Interviewer: The target is an HNH endonuclease from Sphingomonadales, possibly just one domain of it: MGAPVKHLRMKPKYSPVMNAAEKRHKAWIKSLACIGCGVVGRSDAHHTLLSVPGKRWRRDHEYLIPVCPDCHQGKNGIHGIGNELTWCERNNVDIRAASNLRAESIELGILTCLTA

The starting binder is an antibody Fv: VH: QVQLQESGPGLVKPSETLSLTCTVSGGSISSSHSYWGWIRQPPGKGLEWIGSIKSDGDSYYNPSLKSRVTISVDTSKNQFSLKMNSMTAADTAVYYCAREFQYEGPGRDFVLISFFPYWGQGTLVTVSS VL: QSALTQPPSVSGAPGQRVAISCTGSSANKGSSQPFHWYQQLPRTAPKLLIYGNEFQASGVPDRFSGSQSGTSASLVITGLQPEDEADYFCQSVHSGKGHPVFGTGTKVTVL

A model of the two together, with the target as the first chain:
Amino acid sequence: MGAPVKHLRMKPKYSPVMNAAEKRHKAWIKSLACIGCGVVGRSDAHHTLLSVPGKRWRRDHEYLIPVCPDCHQGKNGIHGIGNELTWCERNNVDIRAASNLRAESIELGILTCLTA
Amino acid sequence: QVQLQESGPGLVKPSETLSLTCTVSGGSISSSHSYWGWIRQPPGKGLEWIGSIKSDGDSYYNPSLKSRVTISVDTSKNQFSLKMNSMTAADTAVYYCAREFQYEGPGRDFVLISFFPYWGQGTLVTVSS
Amino acid sequence: QSALTQPPSVSGAPGQRVAISCTGSSANKGSSQPFHWYQQLPRTAPKLLIYGNEFQASGVPDRFSGSQSGTSASLVITGLQPEDEADYFCQSVHSGKGHPVFGTGTKVTVL
């Protein structure tokens, strides 16, 4: 029922390259313990599909959660299950985790808050 | 950026209760997942964490002080407070309030990472002989 | 029983490199909890320098760096400046109950 949006078709035309702040944010996320199992020192940065604002890239470099290889790619992990929401429910992970970590990253000066 | 300022009496008599307040500005104390801490430093000595409180009122304390410490939050005033009972000369210190980054383990049962990106100026509390 | 041990003092001439160690107690063994570092200039509040072992806080000069190896961490100051004369504290989380624990502190003297 909603009107066709003015699609900004530039996403396929413009590769979402990480800027310096986003690279620092990713490095910081990877330094955190796995949000699924608590293991330290093994986290990768997963681009979440949950609780990302409506004006978004499919891979928004500011919306990341730390997950170890097993929780990321393992058979009981996000990609092994194939459903991130289900994985969050099974592991008691807040679906807003990425947005909460993004807010902290801004407060720490890792990410910059863009002018409105 | 968040700014913090301690307030309260600089002098407390032995056996009495210390009451300090931290006023937060430049940000909301009730932001989701906000943590706020109290740390003290006896003159010429090191830093000791006293306790922390989450914006929802959930609090936790240094086990060595737990029996006499209470931390509370007043969201309507954008403040959090420290009460410490039964003060002695050993409690003479500079008291700091601080913003705390905290990252909890699975199920939120324990803290994996905690550090303090912003601190108040500190207020000296002397417990008279 | 201190949870995090630091040397009481280190010194260096301007331009030199100094390193400050921070060593966890047996209670921190078996966990690679990250270390954080604070600078405390005379008569001021501590200021965050390094968090998560290696990340510089906003405004911290590049000559400050941190690293972790096991239950030990190190803060390195290269190109030592007179304004670096301060107390430095490491901090981590106690592996048992998961609460903040600070190091014993190191006074850096610039000769």

Where do they meet?

Designer: On a largely helical surface, including target Trp28, Glu104, Glu107 and Leu108, and on the loop around target Leu32 and Ala33. Binder residues carry H: or L: for heavy or light chain, numbered sequentially along each; unprefixed residues are the target's. Every structure and binding outcome here is computed, not measured. Each mutant is built on and compared with the incumbent, the best design so far.

Interviewer: What does L:p.Phe55His do?

Designer: The modelled interaction gets much weaker. L:Phe55, in CDR-L2, rests against Ala27, Trp28 and Ser31, whereas the mutant cannot be placed reliably. A smaller, more polar ring probably suits this mostly nonpolar patch poorly.

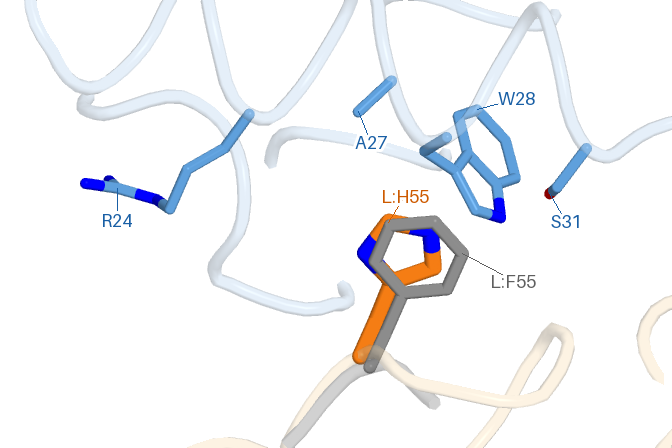
L:p.Phe55His beside Ala27, Trp28 and Ser31, with the old side chain gray, the new one orange and target residues blue. In every panel, a dashed line is a polar contact in that particular model; a bond that most other predictions lack is treated as absent in the text.

Interviewer: And H:p.Arg99Leu?

Designer: It comes out far behind in the prediction. H:Arg99, in CDR-H3, forms salt bridges with Glu104 and Glu107. Leucine offers those acids no charge, which may be why no dependable binding arrangement emerges.

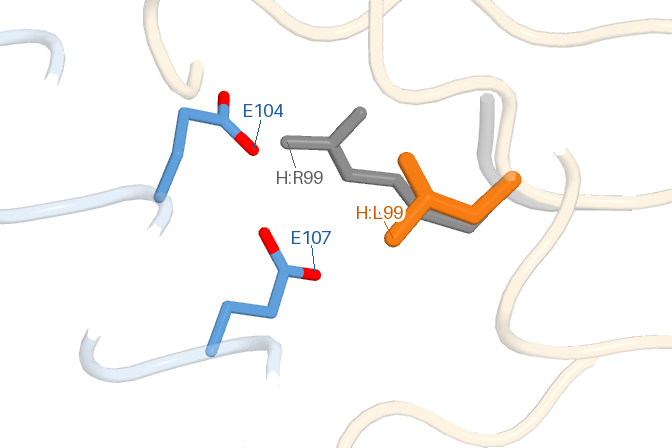
H:p.Arg99Leu near Glu104 and Glu107, overlaid on the earlier design's pose.

Interviewer: What about H:p.Pro106Met with L:p.Phe55Val?

Designer: That mutant is expected to be a much weaker binder, and its position on the target is uncertain. H:Pro106 in CDR-H3 lies against Gly36, Cys37 and Gly38. Methionine could loosen that binder loop, while valine removes the ring beside Trp28. Either or both could be responsible.

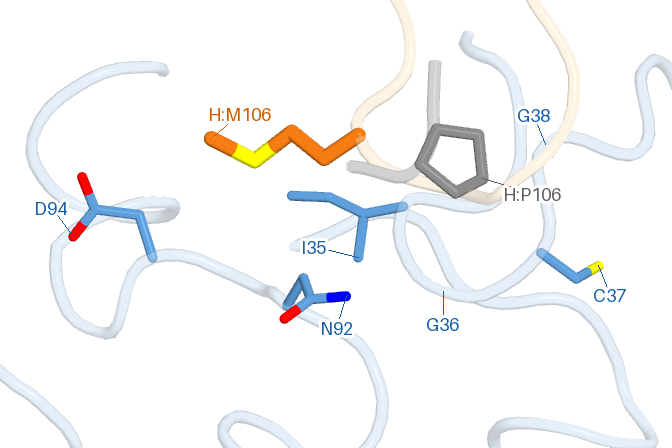
H:p.Pro106Met with Gly36, Cys37, Gly38 and nearby target residues.

Interviewer: How does H:p.Ser32Asn fare?

Designer: About level in the prediction, so the incumbent stays. Both residues only graze Asn100 from CDR-H1. Elsewhere, H:Tyr103 gains contact with Ile35 and H:Arg99 stops leaning on Glu107, to no evident net effect.

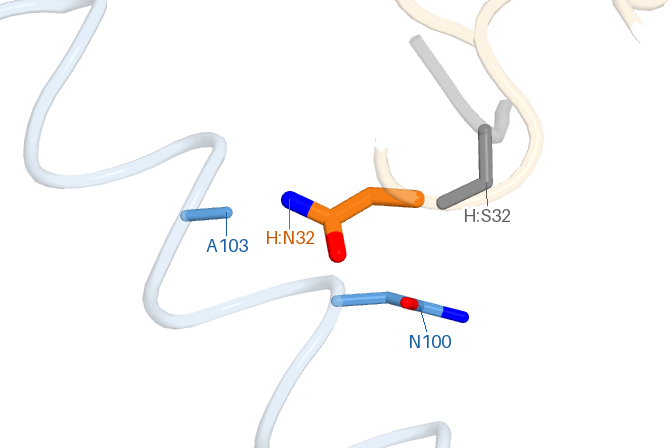
H:p.Ser32Asn near Asn100 and Ala103.

Interviewer: Take H:p.Ser55Gly together with H:p.Pro117Leu.

Designer: This mutant outperforms in silico and becomes the incumbent. H:Pro117 in CDR-H3 touches Leu108, and leucine reaches Glu107 as well. Position H:55, in CDR-H2, has no lasting target contact either way. The gain comes although H:His33 loses its hydrogen bond to Asn100 and H:Arg99 its packing against Glu107. Leucine's wider nonpolar coverage is a plausible cause, but the glycine may contribute.

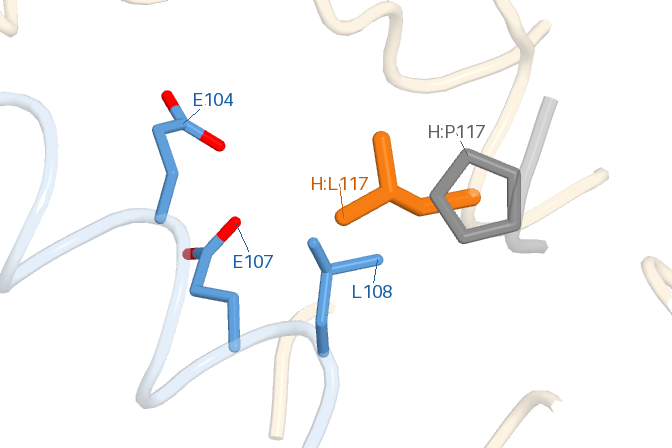
H:p.Pro117Leu beside Glu104, Glu107 and Leu108.

Interviewer: What happens with H:p.Arg99Lys and L:p.Tyr51Leu?

Designer: The modelled interaction gets far weaker. Lysine keeps the salt bridge to Glu107 but loses Glu104. The framework residue L:Tyr51 spans Trp28, Leu108 and Ile110, while leucine reaches only Leu108. H:His33 regains its hydrogen bond to Asn100, but that is not enough. Arginine's broad charged head and tyrosine's ring may each cover ground their substitutes cannot.

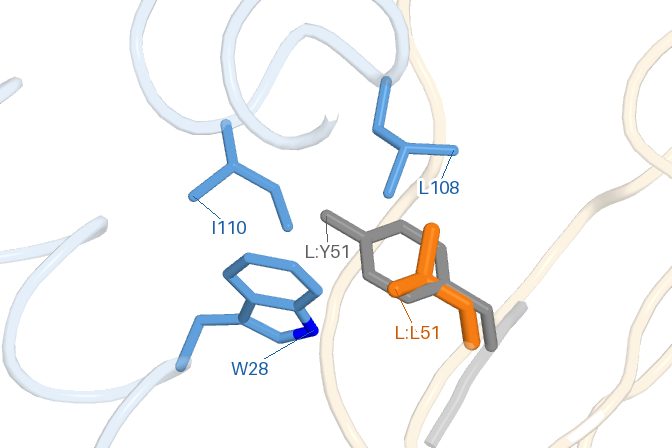
L:p.Tyr51Leu with Trp28, Leu108 and Ile110.

Interviewer: And H:p.Tyr103Phe plus L:p.Phe55Tyr?

Designer: The pair underperforms badly in silico, with no trustworthy placement. H:Tyr103 in CDR-H3 sits against Leu32 and Ala33 and hydrogen-bonds to the backbone of Ala33 and Ile35. Phenylalanine has no side-chain group for such bonds. Meanwhile, L:55 gains a hydroxyl that may fit poorly near Ala27 and Trp28. The effects cannot be separated.

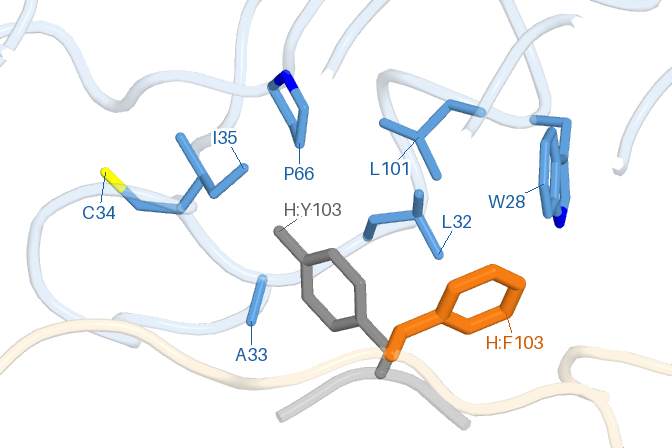
H:p.Tyr103Phe near Leu32, Ala33 and Ile35, overlaid on the earlier design's pose.

Interviewer: What does L:p.Phe55Ile give?

Designer: It is expected to be a weaker binder. Isoleucine still meets Trp28 but gives up Ala27 and Ser31. Being hydrophobic seems insufficient here, and phenylalanine's flat shape probably matters too.

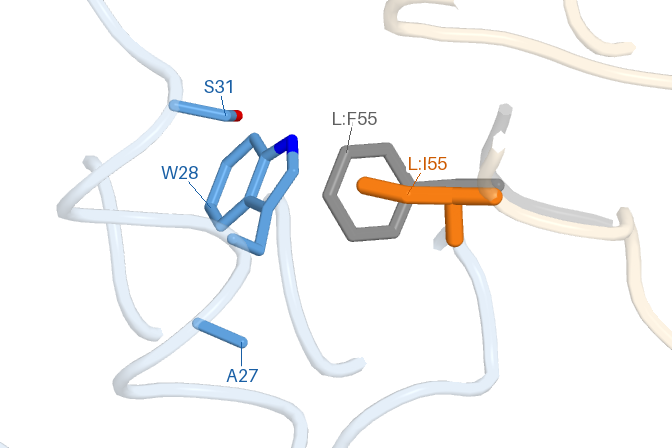
L:p.Phe55Ile beside Ala27, Trp28 and Ser31.

Interviewer: How about H:p.Gly105Ile with L:p.Gln33Ser?

Designer: They come out ahead in the prediction, and both are carried forward. H:Gly105 in CDR-H3 has no persistent contact, whereas isoleucine settles against Ile35 and Gly38. Neighbouring H:Pro106 leaves Cys37 and Gly38 and picks up Asn92. Position L:33, in CDR-L1, engages the target in neither form. The added nonpolar contact could explain the gain, though neither replacement is seen alone.

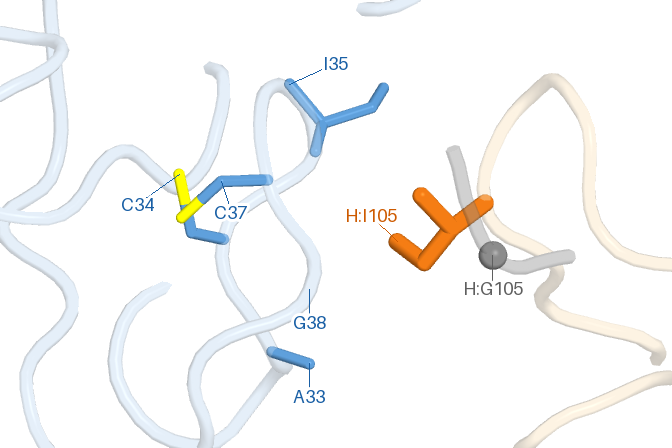
H:p.Gly105Ile near Ile35, Cys37 and Gly38.

Interviewer: Consider L:p.Tyr51Lys and L:p.Phe55Trp.

Designer: The modelled interaction gets much weaker, and the model finds no convincing pose. Both original rings lie against Trp28, with L:Tyr51 also covering Leu108 and Ile110. Lysine would bring charge to that hydrophobic surface, and tryptophan may be too bulky beside Ala27 and Ser31. Which matters more is unclear.

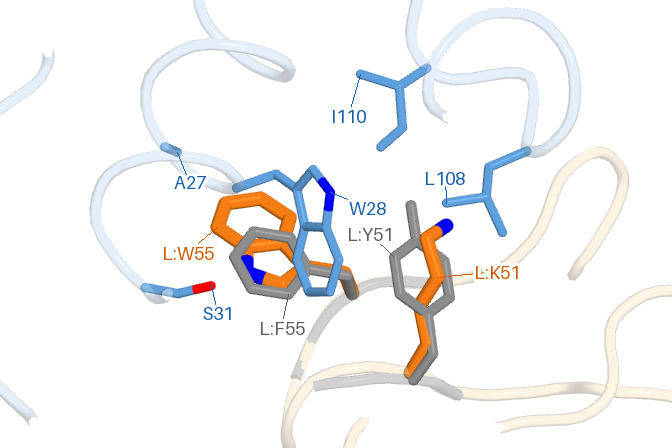
L:p.Tyr51Lys and L:p.Phe55Trp near Ala27, Trp28, Ser31, Leu108 and Ile110, overlaid on the earlier design's pose.

Interviewer: What comes of H:p.Tyr103Gln?

Designer: It is expected to be a stronger binder and takes over as the incumbent. Glutamine keeps tyrosine's contact with Ala33 and the hydrogen bond to its backbone, but leaves Leu32. H:Phe101 now covers Leu32, and H:Leu112 meets Ala33 and Gly38. In exchange, H:Ile105 lets go of Ile35 and Gly38, and H:Pro106 of Asn92. My inference is that a slimmer hydrogen-bond donor keeps the polar link while letting its neighbours close in.

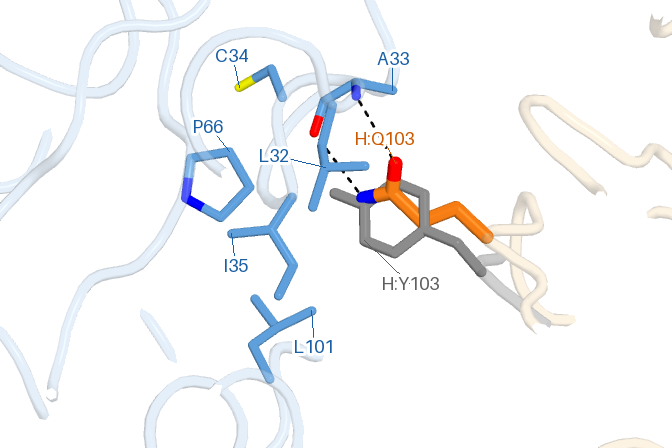
H:p.Tyr103Gln near Leu32, Ala33 and Ile35.

Interviewer: And H:p.His33Tyr with L:p.His99Arg?

Designer: The modelled interaction is essentially unchanged, so neither is kept. H:His33 in CDR-H1 touches Asn100, and the larger tyrosine extends to Ala103 and Glu104. Position L:99, in CDR-L3, has no stable target contact before or after. The extra contact brings no visible benefit.

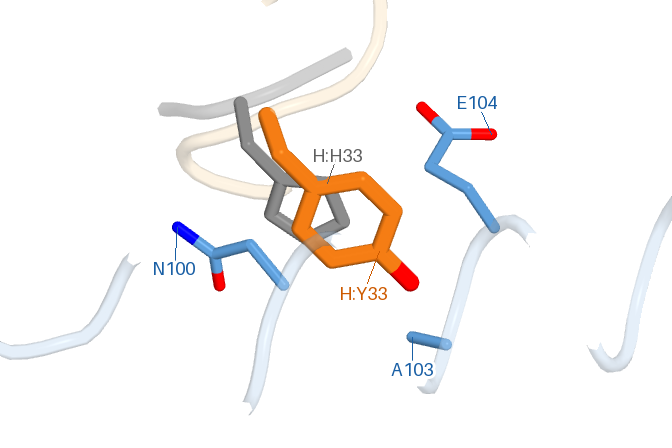
H:p.His33Tyr beside Asn100, Ala103 and Glu104.

Interviewer: Suppose H:p.His33Tyr is paired with H:p.Leu112Pro.

Designer: That roughly ties with the incumbent in silico, and the incumbent stays. Tyrosine again adds Ala103 and Glu104. In CDR-H3, proline holds on to Ala33 but loses leucine's contact with Gly38. H:Ile105 takes up Gly38, H:Pro106 returns to Asn92, and H:Ile113 leaves Ala33. The loop seems able to redistribute its contacts at little cost.

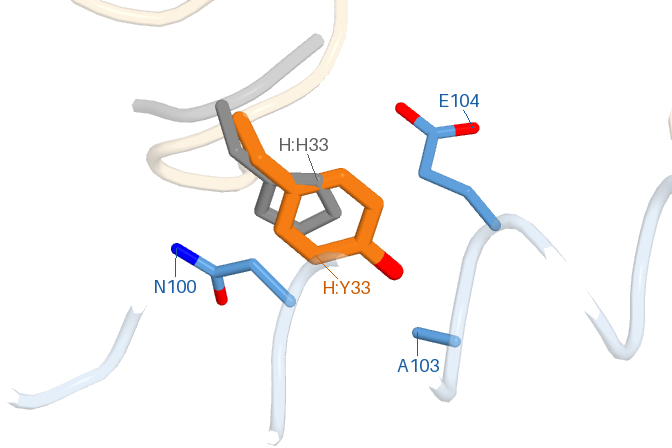
H:p.His33Tyr, from the mutant with H:p.Leu112Pro, near Asn100, Ala103 and Glu104.

Interviewer: What about H:p.Phe115Val and L:p.Ser31Ile?

Designer: They come out far behind in the prediction. H:Phe115 in CDR-H3 presses on Leu108, but valine makes no sustained contact. L:Ser31 in CDR-L1 just brushes Val40, and isoleucine loses even that. Uncovering Leu108 looks the likelier cause, though the light-chain replacement may share the blame.

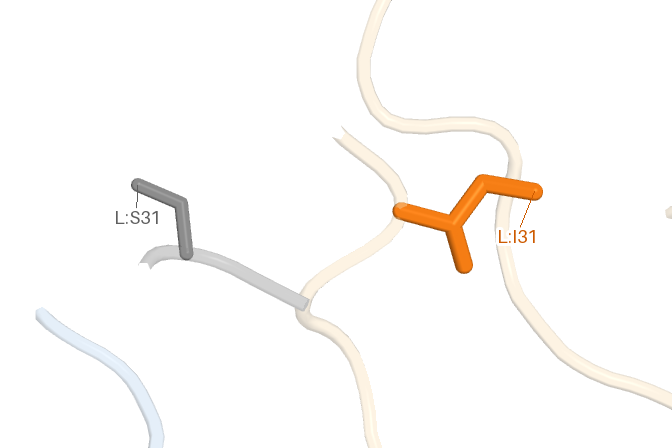
L:p.Ser31Ile, with the old binder overlaid on the new pose and no target residue near enough to draw.

Interviewer: And H:p.His33Tyr alongside L:p.Ser32Gly?

Designer: This is expected to bind about as well as the incumbent, and is not adopted. Tyrosine spreads from Asn100 to Ala103 and Glu104 as before. Serine and glycine at L:32, in CDR-L1, both skim Val40, and H:Gln103 gains contact with Leu32. The contacts don't explain why the broader footprint fails to help.

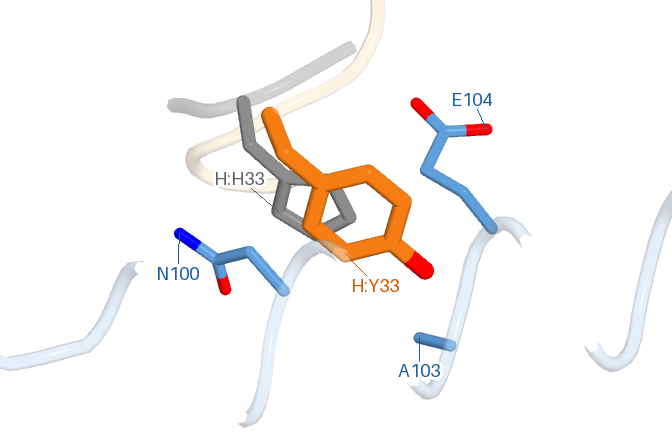
H:p.His33Tyr, from the mutant with L:p.Ser32Gly, near Asn100, Ala103 and Glu104.

Interviewer: Which design is best overall?

Designer: The one carrying H:p.Ser55Gly, H:p.Tyr103Gln, H:p.Gly105Ile, H:p.Pro117Leu and L:p.Gln33Ser. It is expected to be a much stronger binder than the start, and its interface is modelled with confidence.

Its sequence is: VH: QVQLQESGPGLVKPSETLSLTCTVSGGSISSSHSYWGWIRQPPGKGLEWIGSIKGDGDSYYNPSLKSRVTISVDTSKNQFSLKMNSMTAADTAVYYCAREFQQEIPGRDFVLISFFLYWGQGTLVTVSS VL: QSALTQPPSVSGAPGQRVAISCTGSSANKGSSSPFHWYQQLPRTAPKLLIYGNEFQASGVPDRFSGSQSGTSASLVITGLQPEDEADYFCQSVHSGKGHPVFGTGTKVTVL

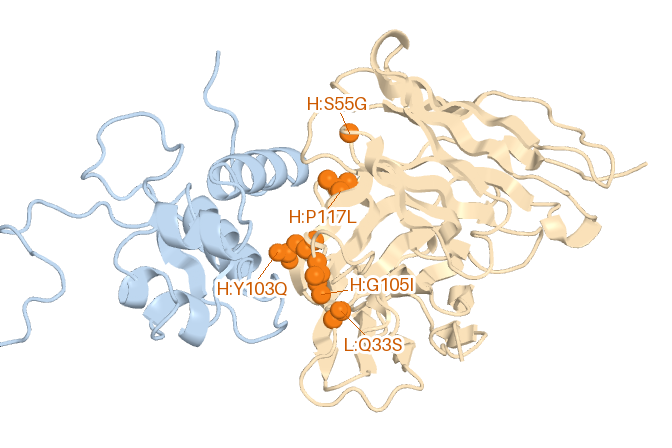
The final complex, with the target pale blue, the binder pale orange and side chains that differ from the start as orange spheres.

Interviewer: So what does this target want from a binder?

Designer: The predictions favor covering Trp28, Leu108 and Ile110 with well-fitted hydrophobic side chains. L:Tyr51 spans that surface, L:Phe55 and H:Phe101 meet Trp28, and H:Phe115 and H:Leu117 meet Leu108. They also favor arginine at H:99, which pairs with Glu104 in the final model.

At the target loop, they favor a slim hydrogen-bond donor, H:Gln103, for the Ala33 backbone, with H:Phe101, H:Leu112 and H:Ile113 providing nonpolar contact around Leu32 and Ala33. H:Tyr118 hydrogen-bonds to the Glu107 backbone and H:Ser32 to Arg96, although asparagine at H:32 makes little difference on the starting design.

The predictions argue against replacing L:Phe55 or H:Arg99. More tentatively, since those replacements come in pairs, they argue against losing the rings at L:51 and H:115 or the hydrogen-bonding group at H:103. Extra contact alone, as with tyrosine at H:33, brings no predicted gain.